Scientist: The target is a DinB family protein from Bacillota: MNILMQRVIQALSLTNDFYETIEEHCLRFAIPDVPSNTIGEQAYCIIGARESYLKALKAGQWNGFECSLTDSHNKILLINKLKETHTNIEKYLQEVSIDNVNNNLLIDLLEHEVQHHGQLIRYAYANKIGFPKSWNARYTV

The starting binder is a nanobody, numbered sequentially along its chain: EVQLVESGGGLVQAGGSLRLSCVASGITLGDYSTAWYRQPPGNERDWVATIYDSSPRYADSVKGRFTVSRDNAKNTLYLQMNSLEPEDTATYYCWDSRLLIWGQGTLVTVSS

Structure prediction before any mutation:
Amino acid sequence: MNILMQRVIQALSLTNDFYETIEEHCLRFAIPDVPSNTIGEQAYCIIGARESYLKALKAGQWNGFECSLTDSHNKILLINKLKETHTNIEKYLQEVSIDNVNNNLLIDLLEHEVQHHGQLIRYAYANKIGFPKSWNARYTV
Amino acid sequence: EVQLVESGGGLVQAGGSLRLSCVASGITLGDYSTAWYRQPPGNERDWVATIYDSSPRYADSVKGRFTVSRDNAKNTLYLQMNSLEPEDTATYYCWDSRLLIWGQGTLVTVSS
């Protein structure tokens, strides 16, 4: 497993840690006075991108966005999807030949996940939500 | 700071057993994805075993012989290695998916 694959898995783990740490009612929080969805709807985009990029990696091409999360404000459902998608991507990366993986799609997945970390920092500050220790180790928060 | 410290390596005869430990400090292992990797002499690091949300997974070469587990009270990841073969000779590393850091490793030597 190369460094790009390890960085993808790291980004997924940081996301999961964030959502496991916050309370369910926080999933309905938004950023006031600007266009904003909710913290839970951020996870909808994250989960859908994980599912869609994994399909694209297996198919060799991007085939559009789809998401299987049915309720963005239900912590049990959201955490189960974050764990499931993390496991499926990690399993794929552990099993694929390094020479056969599409690095552009891996970079796209990594970039998408990390830009959501940047957004979630703003959501957390706006709503006075603390960060897990893993985020303190990775980011200046 | 955050550290992962491996121990329990040594010299063992083929067919023998060893138990490796990885003690974490500065971070809680919990139910997050944590793994064992190994680096045979002169080779790349290979994945050995992962535990995530209490669900273990194993490389095909170690299935049925190795068991990964964790003890939350001790913040410690374990690798029980049974029926050791000379091909299991490597430096074994603990890895946490959140940190991208490696410990110094623990050397396992399996003699024929």

Where do they meet?

Colleague: On a mostly helical target surface, including Gln6 to Asp17, Lys83 to Gln94, and Ser134. All structures and outcomes here are computed, not measured. Each trial is compared with the template, the best design so far.

Scientist: Would the binder replacements tyrosine 32 to glutamine in CDR1 and arginine 57 to lysine in CDR2 together mature affinity?

Colleague: No, predicted affinity erodes sharply. Tyr32 hydrogen-bonds to target Asp17, while Arg57 forms a salt bridge with target Glu90, lies against Lys91 and hydrogen-bonds to Gln94. The variant has no reliable placement, and neither replacement can be blamed individually.

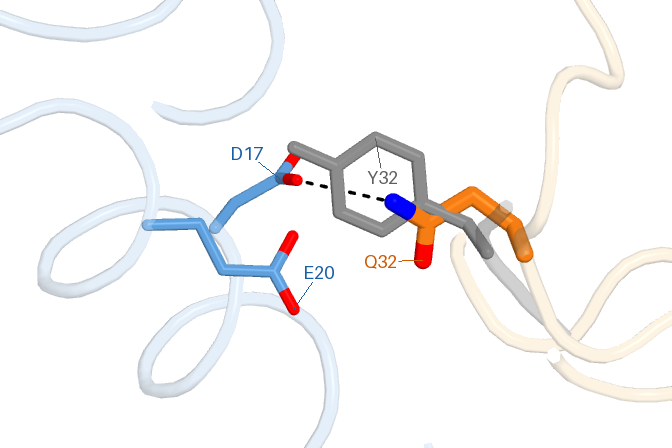
Tyrosine 32 to glutamine near target Asp17 and Glu20, with the old side chain gray, the new orange and target residues blue. Here and below, any dashes link polar atoms that lie close in one sampled model; the description keeps to bonds found in a majority of the models.

Scientist: With arginine 57 to histidine alone, does the binder still hold on as well?

Colleague: No, it is predicted to hold on far less well, and its position is again uncertain. Shorter and mostly uncharged, histidine probably cannot span target Glu90 and Gln94.

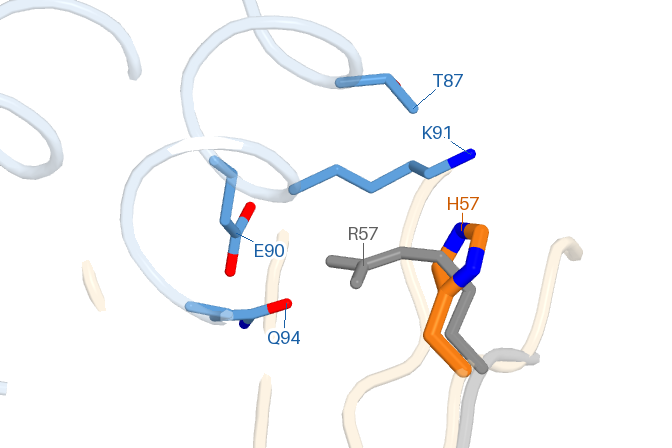
Arginine 57 to histidine near target Glu90, Lys91 and Gln94.

Scientist: Give me the expected outcome of arginine 98 to isoleucine, in CDR3.

Colleague: Likely improved, so it enters the template. The salt bridge to target Asp17 goes, but Ile98 keeps the backbone hydrogen bond to Gln10, still touches Ser13 and Ser134, and adds Leu14. Binder Trp95 also gains target Met1 and a hydrogen bond to Gln6, and binder Leu99 reaches Ala137. Nonpolar packing seems worth more here than the charge pair.

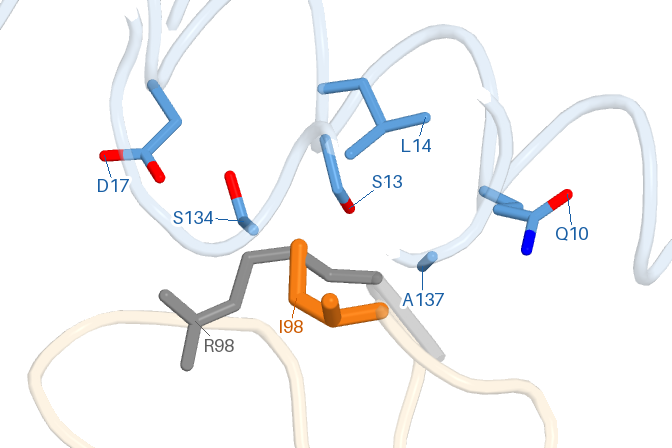
Arginine 98 to isoleucine among target Gln10, Ser13, Leu14, Asp17 and Ser134.

Scientist: Would tyrosine 52 to phenylalanine in CDR2, with tryptophan 95 to aspartate in CDR3, be preferred over the template?

Colleague: No, the template is predicted to bind far better. The variant finds no dependable pose. Phenylalanine lacks the hydroxyl for bonding to target Asn16, and aspartate puts a charge where a large ring covers target Met1, Gln6 and Ile9. Either could be responsible.

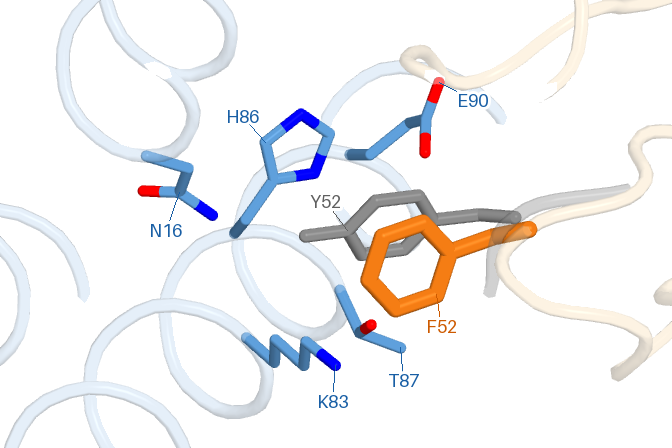
Tyrosine 52 to phenylalanine, overlaid on the template's pose, near target Asn16, Lys83 and His86.

Scientist: What is the expected outcome of tyrosine 32 to leucine?

Colleague: Probably unchanged binding, so the template stays. Leu32 still rests against target Asp17 without the hydrogen bond, suggesting that bond contributes little.

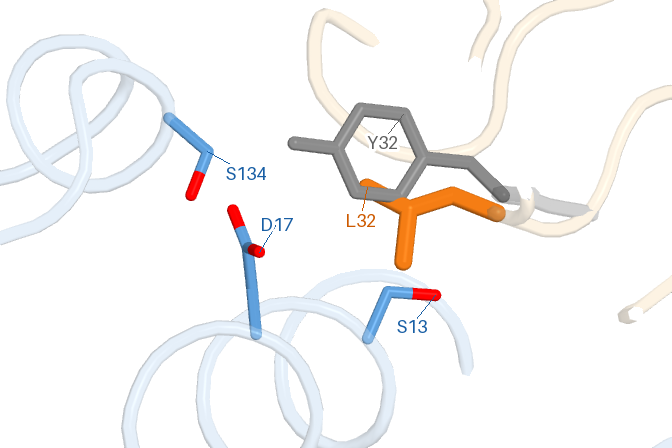
Tyrosine 32 to leucine near target Ser13 and Asp17.

Scientist: Would tyrosine 52 to valine with isoleucine 98 to arginine mature affinity?

Colleague: No, computed affinity falls steeply. Val52 only grazes target Thr87 and Glu90, giving up tyrosine's bond to Asn16 and packing against Lys83 and His86. Arg98 regains the Asp17 salt bridge but loses Leu14 and the Gln10 bond. Both replacements plausibly contribute.

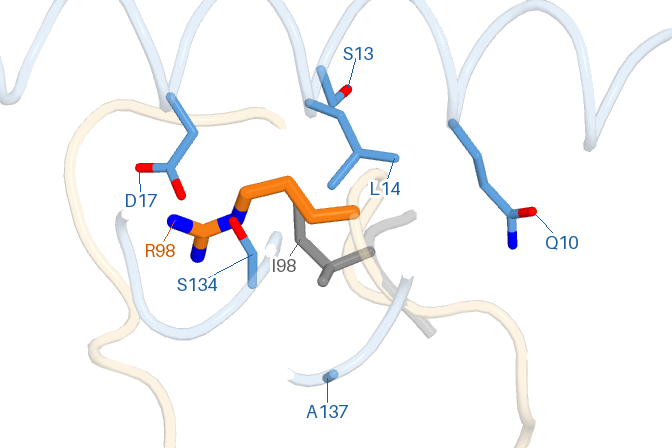
Isoleucine 98 to arginine among target Ser13, Leu14, Asp17 and Ser134.

Scientist: Does serine 97 to glutamine, in CDR3, keep as good a grip?

Colleague: No, the modelled grip is much weaker. Gln97 keeps serine's hydrogen bond to target Ser13, adds one to Glu90 and touches Ile9. However, binder Tyr32 loses target Asp17, and Trp95 loses Met1. The longer side chain may push its neighbours out of place.

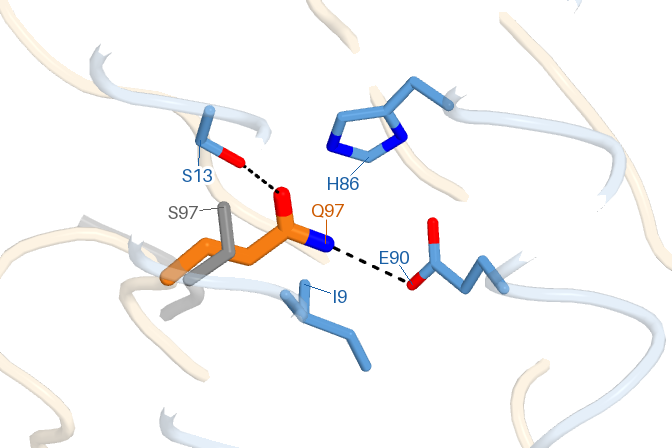
Serine 97 to glutamine near target Ile9, Ser13 and Glu90.

Scientist: And the expected outcome of serine 97 to threonine?

Colleague: Likely impaired relative to the template. Thr97 merely brushes target Ile9, Gln10 and Ser13, without serine's hydrogen bond, and binder Tyr32, Asp53 and Trp95 each lose some packing. Even an added methyl may fit awkwardly.

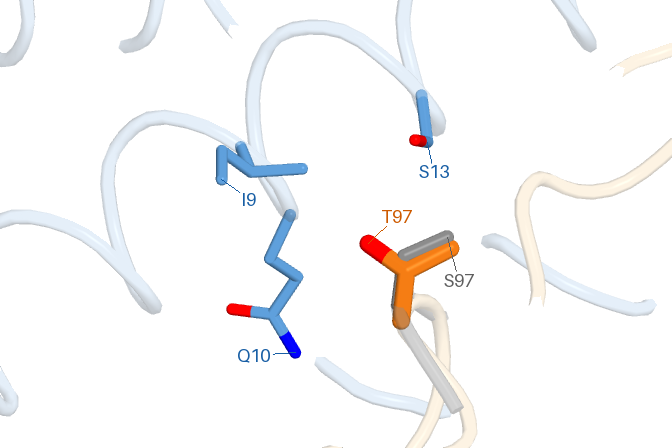
Serine 97 to threonine near target Ile9, Gln10 and Ser13.

Scientist: Would arginine 57 to alanine be preferred?

Colleague: No, the template is expected to bind better. Ala57 makes no lasting contact, abandoning target Glu90, Lys91 and Gln94. Arginine's reach and charge appear useful, though the contacts do not explain why alanine costs less than histidine.

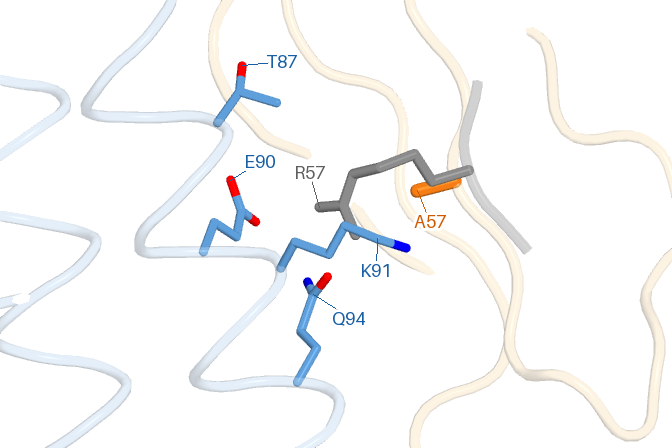
Arginine 57 to alanine near target Glu90, Lys91 and Gln94.

Scientist: What is expected of leucine 99 to tyrosine, in CDR3?

Colleague: Probably improved binding, and Tyr99 joins the template. Both side chains lie against target Ala137, so the contacts offer no clear explanation. The ring may simply cover more surface.

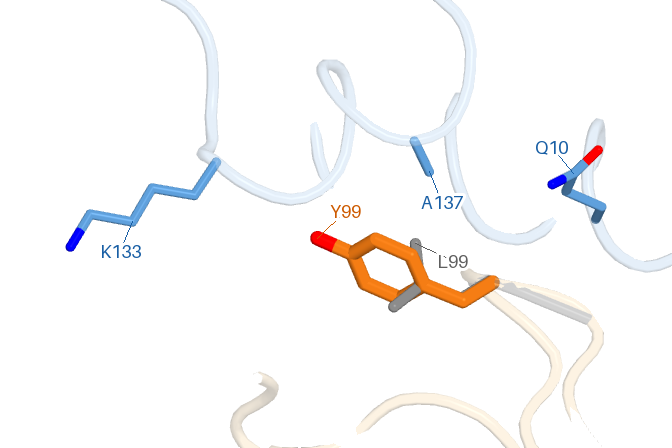
Leucine 99 to tyrosine near target Gln10, Lys133 and Ala137.

Scientist: Would serine 97 to threonine with leucine 100 to phenylalanine, also in CDR3, mature affinity?

Colleague: No, predicted affinity erodes. Phe100 keeps leucine's contacts with target Gln6, Arg7 and Gln10 and adds Ile3, while Thr97 bonds to Ser13 and touches Ile9. But binder Asp53 loses packing against target Lys83, and Trp95 its bond to Gln6. Threonine already fared worse alone, so phenylalanine's own effect is unclear.

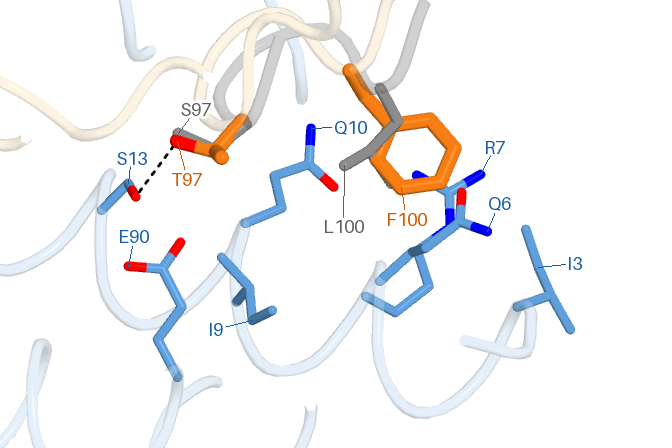
Leucine 100 to phenylalanine and serine 97 to threonine near target Ile3, Gln6, Ile9, Gln10 and Ser13.

Scientist: With serine 97 to proline and isoleucine 98 to methionine, does it hold on as well?

Colleague: Yes, and even better by prediction, so both are carried forward. Pro97 trades the bond to target Ser13 for packing against Ile9, and may stiffen the loop. Met98 keeps isoleucine's contacts and extends to Asp17. Binder Tyr99 gains target Ser134, and an unfavourable approach of binder Asp31 to target Glu20 disappears, although Trp95 loses its Gln6 bond. The credit belongs to the pair.

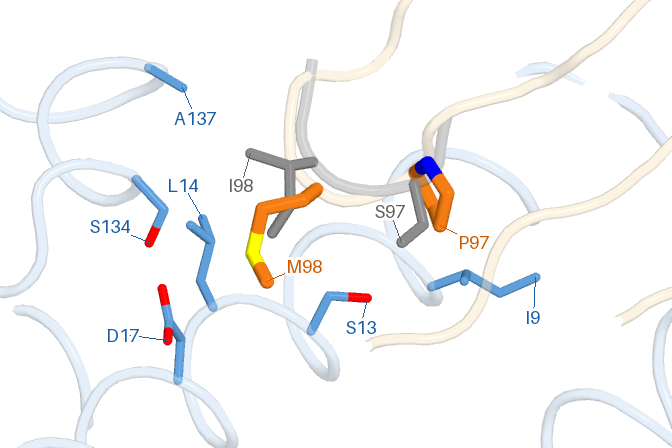
Serine 97 to proline and isoleucine 98 to methionine near target Ile9, Ser13, Leu14, Asp17 and Ser134.

Scientist: Give me the expected outcome of methionine 98 to lysine.

Colleague: Likely impaired. Lys98 forms a salt bridge with target Asp17, and binder Tyr32 and Tyr99 gain hydrogen bonds, but target Leu14 is left untouched. As with arginine, charge apparently fails to repay the lost nonpolar contact.

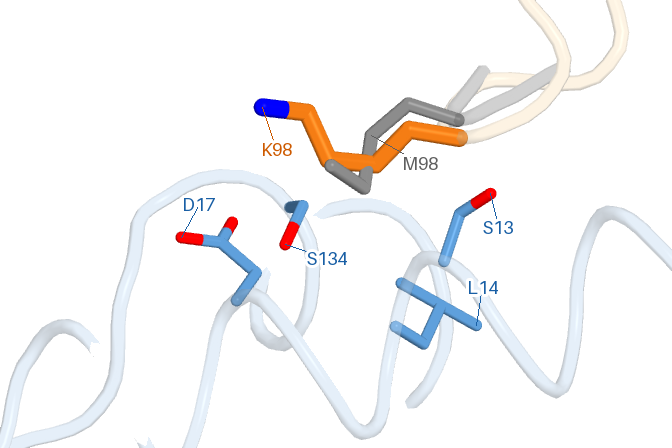
Methionine 98 to lysine among target Ser13, Leu14, Asp17 and Ser134.

Scientist: Would methionine 98 to asparagine be preferred?

Colleague: No, the template binds better in the prediction. Asn98 hydrogen-bonds to target Ser13 and Asp17 but loses Leu14 and the backbone bond to Gln10. Those polar groups can also bond to water, so the new bonds probably gain little.

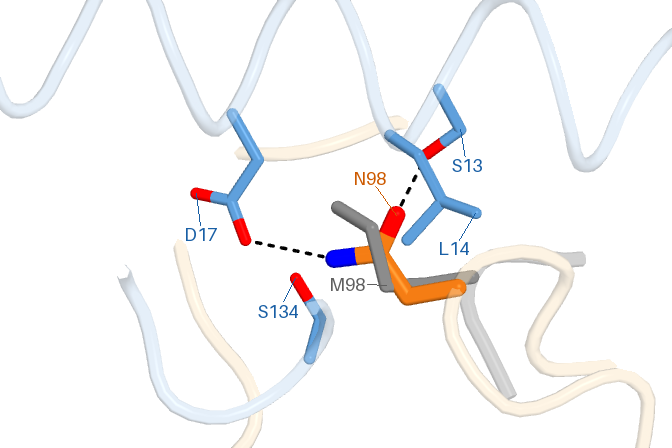
Methionine 98 to asparagine among target Ser13, Leu14, Asp17 and Ser134.

Scientist: What is expected of aspartate 53 to valine, in CDR2?

Colleague: Probably greatly diminished binding. Asp53 forms a salt bridge with target Lys83, which valine scarcely contacts. This charge pair appears important.

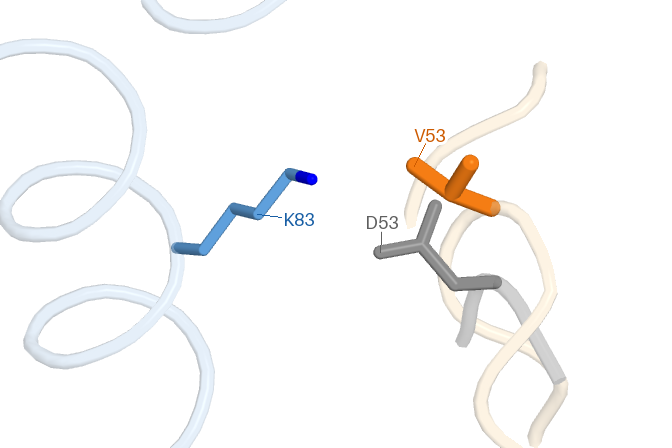
Aspartate 53 to valine near target Lys83.

Scientist: Which design is best overall?

Colleague: The one with Pro97, Met98 and Tyr99, predicted to bind far better than the start, with a confidently modelled interface: EVQLVESGGGLVQAGGSLRLSCVASGITLGDYSTAWYRQPPGNERDWVATIYDSSPRYADSVKGRFTVSRDNAKNTLYLQMNSLEPEDTATYYCWDPMYLIWGQGTLVTVSS

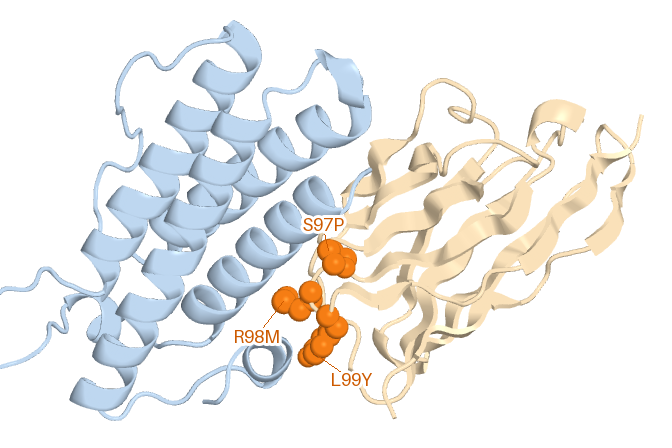
The final complex, with the target pale blue, the binder pale orange and side chains differing from the start as orange spheres.

Scientist: So what does this target want from a binder?

Colleague: The predictions favor charge partners in CDR2: Asp53 for target Lys83, and Arg57 for Glu90 and Gln94. In CDR3 they favor nonpolar packing: isoleucine or methionine at 98 reaching target Leu14, Pro97 against Ile9 when paired with Met98, and Tyr99 over Ala137. Binder Tyr52 and Trp95 look worth keeping as large aromatics, though neither is tested alone, while position 32 tolerates leucine. They disfavor glutamine or threonine at 97, shortening Arg57, removing the charge at 53, and polar or charged side chains at 98, even ones that pair with target Asp17.